# Recognition of a roadblock dynein light chain by a minibinder

The target was a roadblock light chain, a small subunit of the dynein motor complex, from a fish of the Percomorphaceae. Its binding site combined a largely hydrophobic helical face with the edge of a β-sheet and nearby charged residues.

Target sequence: MAGTEHAEVEETLKRIEVHKGVIGTIVVNAEGIPIRTTLDFSTAVQYAGLLRTLTIMARSTVRDIDPQNDLTCLRIRSKKHEILVAPENDFLLIVIQNPCE

Starting binder sequence: DEEEEELSEEERELFERFSEFLQALAKAKGLEDLEISYDEEGNTYILTFDDKTYRFKSLLALAAFLILYLLGAADEEGVFEVEVYTERRPDQ

Backbone model:
């Protein structure tokens, strides 16, 4: 699990990074620290902090409505950007991309 | 009493902590007049800064918009979609 987790994250990042329209990727650990990113580290820290807070809030909201539900992904989409946040175990995978038209 | 409806203590505590955090973060990024409030009549959350006012049906939508804005990813119109994906835990 732990070894698979590291290799799986690396493989997933490689697949995402080759897609057209991906602006950046960030992997955030349980403490809220970016451990791997294609973005400048200062930028990655800002994204990680903000999106982790949003994810915590989203999870709390989901469980308040129905404690049997668990958050698997947030998709935030505007006309100019799309952000995907996926909690995986104790990590967050964050992808920022163009909405492609 | 009819002046307020806090459906969940967890939501209320999160609202207050989140509002404080977002206000401090926005101020650090130059949004000096950011206010977050709740309109009981419309059951909507209100985000106000720099003579702009945005209304949201949930605190999550408000937070998502502000985070998009602070990241430079939001439109001035404030139009966006938030989709929440969930999975049911087994055994109920």

The 92-residue binder laid its first two helices against the helical face and paired its fourth strand with the sheet edge. Each trial altered the working design, the best found up to that point. All structures and effects were derived by computation, and none by experiment. Residues belong to the binder unless identified as the target's.

## Trial 1. F21M and A63E

F21 in the first helix rested on target T53, and A63 in the second on target M57. Predicted binding strength for the variant seemed lower than for the working design, and it was set aside. M21 met target L50 and E63 met target L54, while several contacts elsewhere disappeared. A carboxylate beside leucine may have been costly, although neither substitution was isolated.

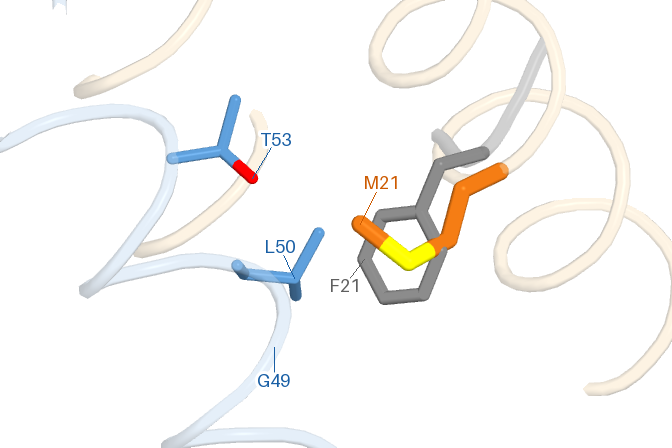
F21M near target G49, L50 and T53, with the old side chain gray and overlaid on the new pose, the new one orange, and the target blue. Each close-up shows one of several predicted models, with close polar atoms joined by dashes; some don't hold up in repeat predictions, and the text doesn't count them.

## Trial 2. S8T and L60N

S8, in a loop, had no lasting target contact, whereas L60 in the second helix lay against target L54 and A58. Predicted affinity fell sharply, and the pair was dropped. The variant could not be placed reliably on the target. A polar amide at a hydrophobic contact was the more plausible cause.

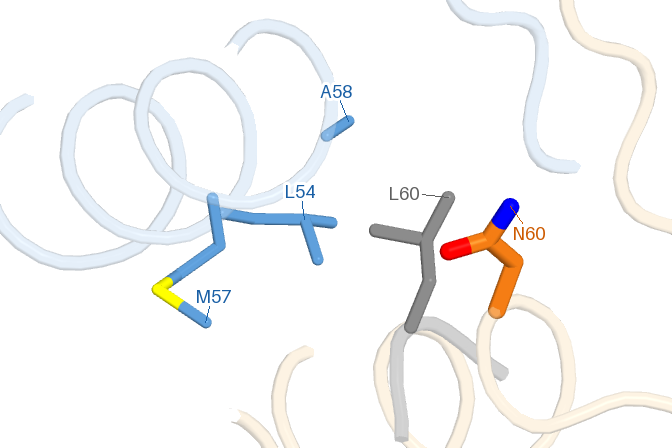
L60N beside target L54, M57 and A58.

## Trial 3. L25I, A64R and L71F

These helical positions all touched the target: L25 at its L50, A64 at its L54, and L71 at its Y47 and L50. The variant was predicted to engage far less strongly than the working design and was discarded. No dependable binding arrangement emerged. Arginine may have been too large and polar for the alanine site, but the other substitutions could also have disturbed the fit.

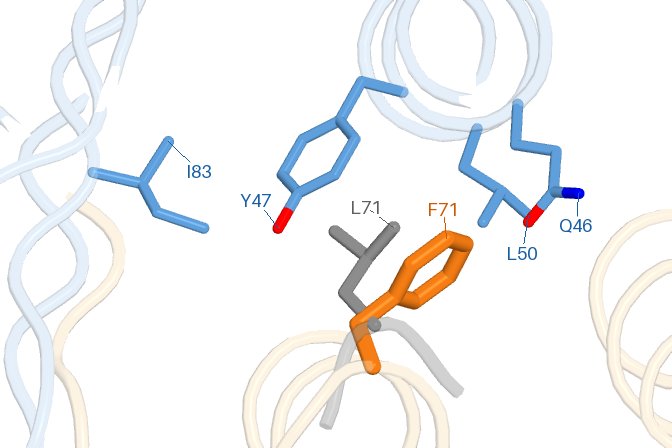
L71F, overlaid on the earlier pose, among target Q46, Y47, L50 and I83.

## Trial 4. D75N

The loop residue D75 lay against target K79. In the variant, the modelled association was weaker, so aspartate stayed. N75 made no persistent contact, and the salt bridge from E77 to target K79 also vanished. The negative charge had probably helped hold that lysine against the loop.

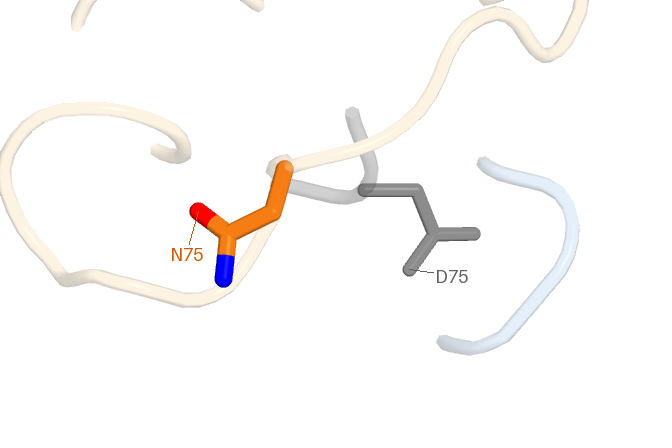
D75N, with the old binder overlaid on the new pose and no target residue near enough to draw.

## Trial 5. L60Y, L68V and E81R

In the second helix, L60 contacted target L54 and A58, and L68 contacted target I76. In the strand, E81 shared a backbone hydrogen bond with target R77. For this combination, computed binding was much lower, and it was rejected. With no trustworthy complex to inspect, crowding by tyrosine, reduced packing by valine and repulsion between arginines all remained possible.

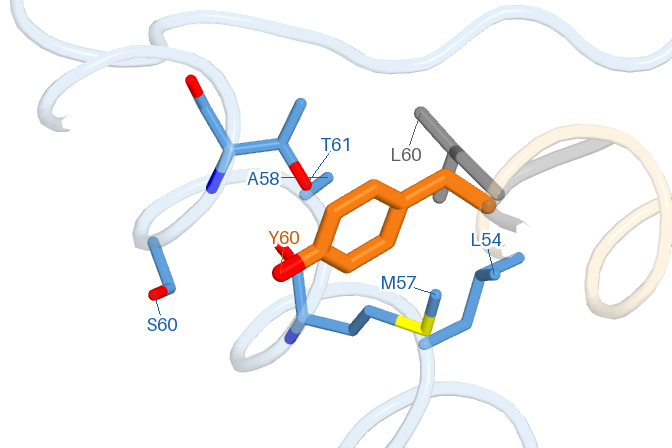
L60Y, overlaid on the earlier pose, near target L54, M57, A58 and T61.

## Trial 6. K29R

K29 in the first helix only grazed target Q46. Predicted binding strength seemed about level with the working design, which was retained. R29 reached target L50, while E87 lost its packing against target T72. The two small changes may have cancelled.

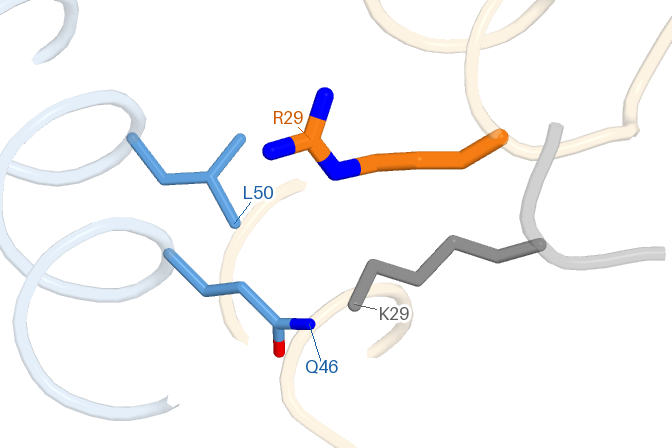
K29R beside target Q46 and L50.

## Trial 7. L25Y

L25 in the first helix rested on target L50. Predicted affinity stayed about the same, and leucine was kept. Tyrosine preserved that contact and added packing and a hydrogen bond with target Q46. Such a bond may have gained little because both partners could otherwise bond to water.

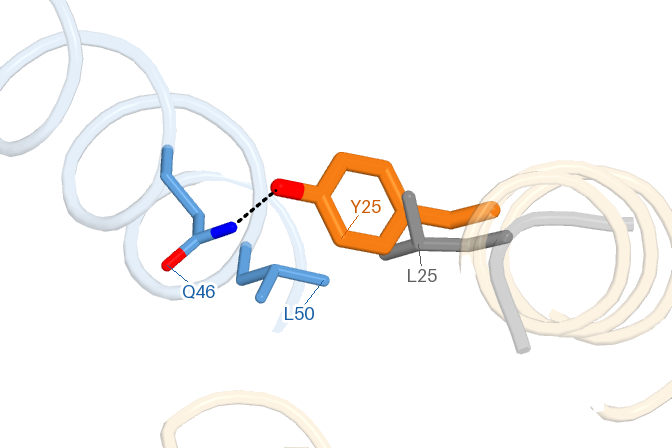
L25Y beside target Q46 and L50.

## Trial 8. A73L and V82L

The loop residue A73 touched target H81 and made a backbone hydrogen bond to target S78, while V82 in the strand brushed target R75 and I76. The variant was predicted to engage more strongly and became the working design. L73 kept the alanine's contacts and reached target Y47 and I83. L82 remained marginal, but L60, L71 and F80 gained packing. Fuller hydrophobic contact probably helped, although the credit belonged to the pair.

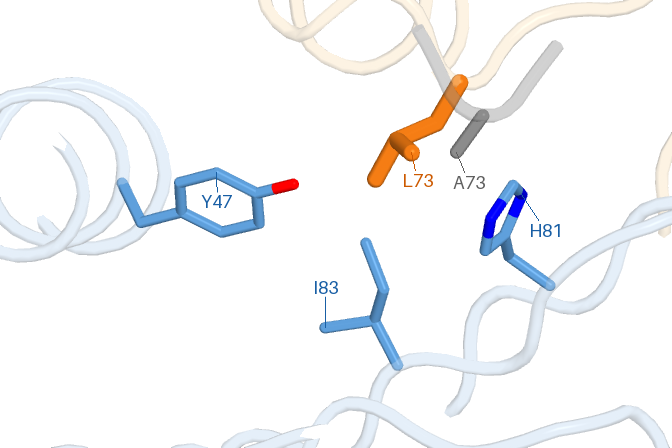
A73L among target Y47, H81 and I83.

## Trial 9. E81K, V84A and R88K

Along the strand, E81 paired with the backbone of target R77, V84 lay on target L74, and R88 both touched and hydrogen-bonded to target Q68. The modelled association was weaker than in the working design, and the variant was dropped. K81 kept the backbone bond but brought positive charge near target R77, and A84 and K88 made only glancing contacts. Repulsion and lost packing could both have contributed.

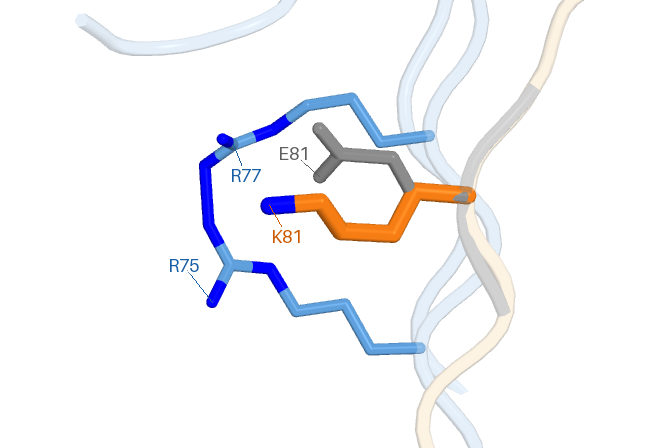
E81K near target R75 and R77.

## Trial 10. E83D

E83 in the strand held target R75 through backbone pairing, packing and a salt bridge. For E83D, computed binding was essentially steady, and glutamate remained. The shorter aspartate lost only the packing, which was apparently of little consequence.

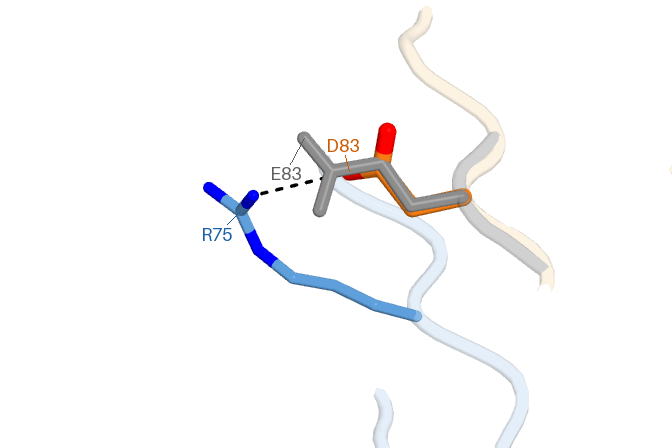
E83D beside target R75.

## Trial 11. F21N

The ring of F21 lay on target T53. Predicted binding strength seemed roughly level with the working design, which stood unchanged. N21 had no stable contact, while D75 gained a hydrogen bond to the backbone of target K79. The ring appeared dispensable, casting more suspicion on A63E in trial 1.

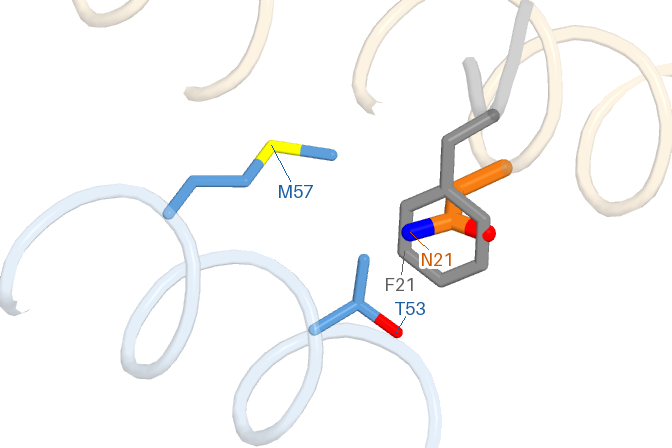
F21N near target T53 and M57.

## Trial 12. F18L and L82K

F18 in the first helix contacted target M57, and L82 skimmed target L74, R75 and I76. Predicted affinity dropped steeply, and the pair was discarded. No reliable complex was obtained. Lysine may have placed a charge in hydrophobic surroundings, but this could not be separated from the loss of the ring.

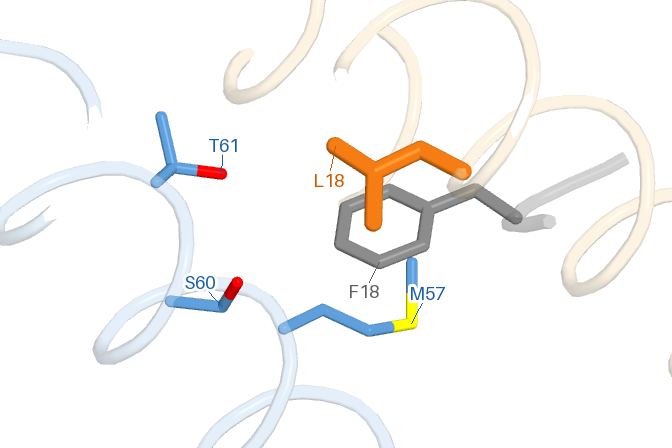
F18L near target M57, S60 and T61.

## Trial 13. F18T and E87D

F18 lay on target M57, while E87 in the strand paired with the backbone of target D70 and touched target T72. The variant was predicted to engage about as strongly as the working design and was not adopted. T18 scarcely reached the methionine, and D87 kept only the backbone bond. Tolerance of a small residue at position 18 pointed toward L82K as the likelier liability in trial 12.

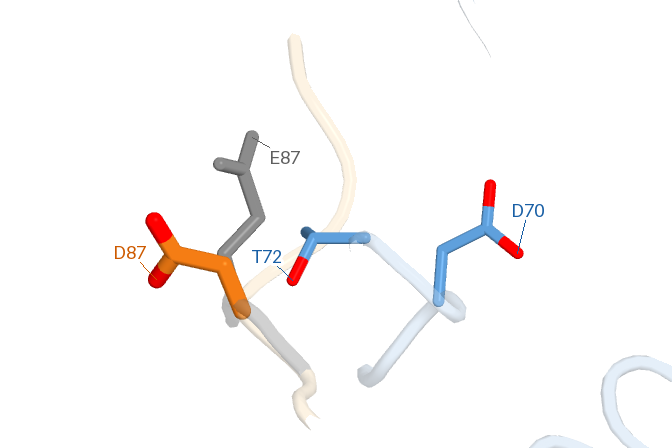
E87D beside target D70 and T72.

## Trial 14. E83Y

E83 formed its salt bridge with target R75. With tyrosine there, the modelled association was about as strong as in the working design, which was kept. Y83 lost the bridge but retained packing and backbone pairing. Together with E83D, this suggested that the main chain mattered most here.

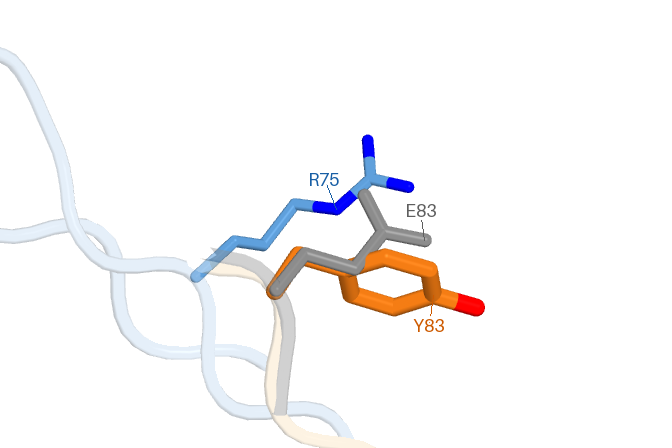
E83Y beside target R75.

## Trial 15. I67V and V79T

I67 in the second helix spanned target L50 and L54, and the loop residue V79 lightly touched target S78. Computed binding was nearly steady, and neither substitution was retained. V67 lost target L54, L71 lost target L51, and T79 stayed peripheral. A new hydrogen bond from D75 to the backbone of target K79 may have compensated.

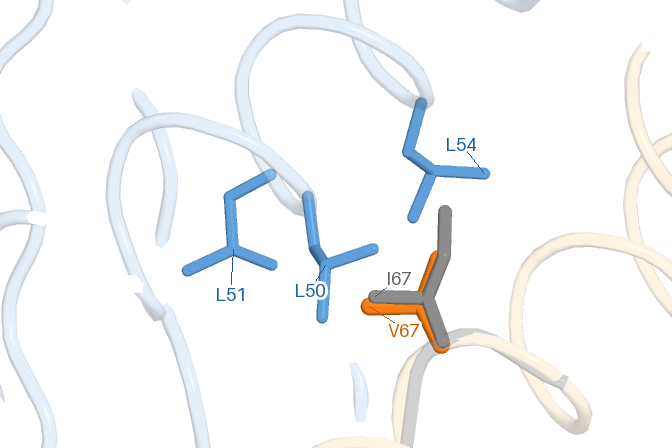
I67V among target L50, L51 and L54.

## Trial 16. L14R

L14 in the first helix made only faint contact with target S60, T61 and D64. Predicted binding strength seemed higher, and the variant became the working design. R14 lay against target D64 and formed a salt bridge with it. Its length and positive charge probably suited an acidic residue that leucine could not complement.

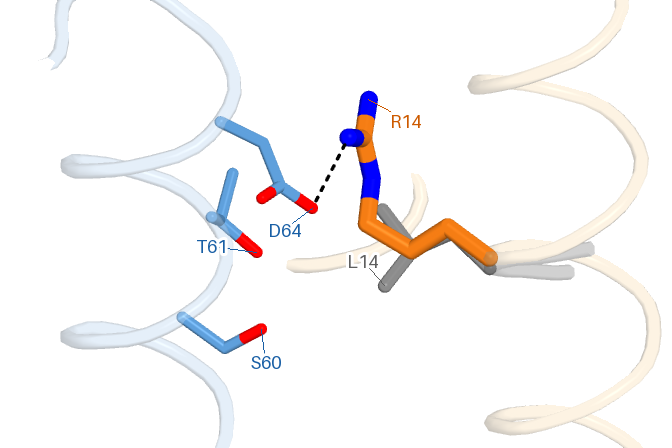
L14R near target S60, T61 and D64.

## Trial 17. L25Y

L25 still rested on target L50, now in a binder carrying R14, L73 and L82. Predicted affinity went down, so leucine stayed. Y25 touched target L50 without the hydrogen bond seen in trial 7. Although R14 and L59 gained packing, L22 and L71 lost some, and E11 approached the like-charged target D64. The effect of tyrosine thus appeared to depend on the surrounding sequence.

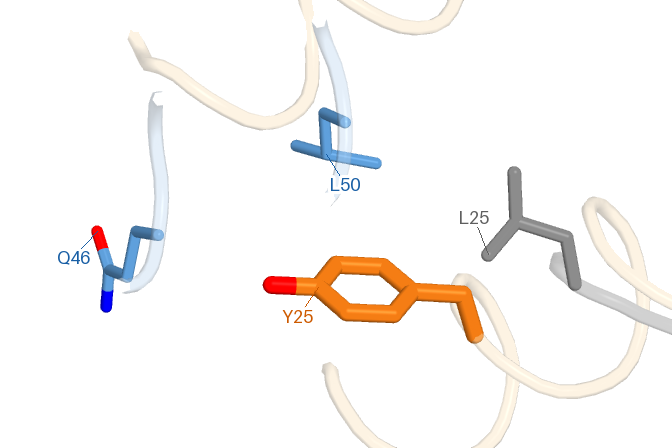
L25Y near target Q46 and L50.

## Trial 18. F21T, K29R and E87K

F21 contacted target T53, K29 grazed target L50, and E87 paired with the backbone of target D70. The variant was predicted to engage more strongly and replaced the working design. T21 met target M57, R29 settled on target L50, and K87 added packing against target T72. R17 gained a hydrogen bond to target S60 and L25 reached target T53, while A63 left target M57. The first helix may have seated better, but no single substitution could be credited.

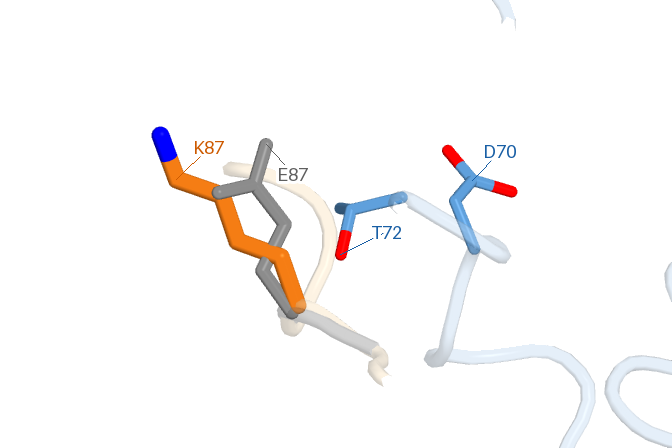
E87K beside target D70 and T72.

## Trial 19. Y85I and R88Y

In the strand, Y85 paired with the backbone of target T72 and C73 and rested on the cysteine, while R88 lay against target Q68. Computed binding was about steady, and the working design stood. I85 preserved the tyrosine's contacts and Y88 added a hydrogen bond to target Q68, a gain perhaps offset by contacts lost at E83 and R89.

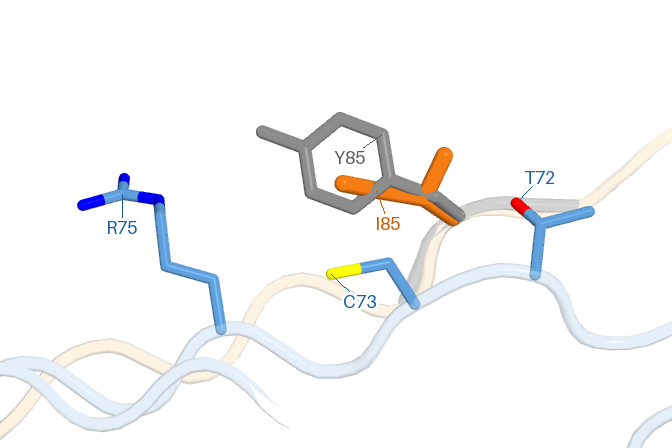
Y85I near target T72, C73 and R75.

## The final design

The best design came from trial 18 and carried L14R, F21T, K29R, A73L, V82L and E87K. It was predicted to bind far better than the starting binder, with a confidently modelled interface.

Final sequence: DEEEEELSEEERERFERFSETLQALAKARGLEDLEISYDEEGNTYILTFDDKTYRFKSLLALAAFLILYLLGLADEEGVFELEVYTKRRPDQ

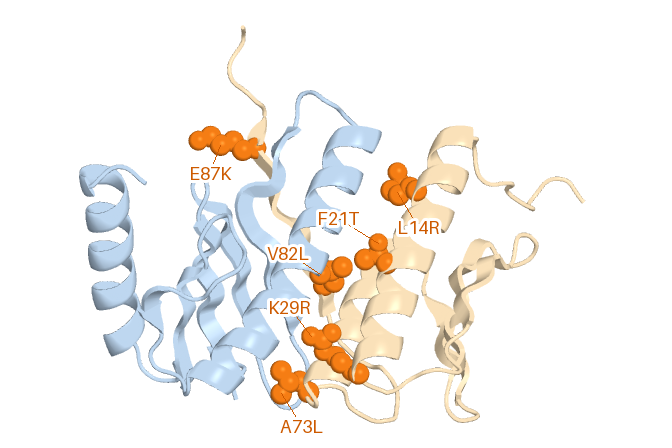
The final complex, with the target pale blue, the binder pale orange and the substituted side chains as orange spheres.

## What the target wanted from a binder

The predictions favored a hydrophobic center, with L25, L60, A64, I67, L70 and L71 covering the target helix around its L50, L54 and M57. Leucines at 73 and 82, introduced together, extended the packing, with L73 reaching target Y47. Aromatic rings at 18 and 21 appeared unnecessary.

Along the sheet edge, the favored designs paired their backbone with the target at positions 81, 83, 85, 87 and 89, and tolerated varied side chains at 83, 85 and 87. At the rim, the predictions favored complementary charges: arginine at 14 for target D64 and, in the starting design, aspartate at 75 near target K79.

The changes to avoid were neutralizing D75 and placing tyrosine at 25, which was at best neutral. Predicted binding also suffered with asparagine or tyrosine at 60, charge at 63, 64 or 82, positive charge at 81 and alanine at 84, although each of these was tested only alongside other substitutions.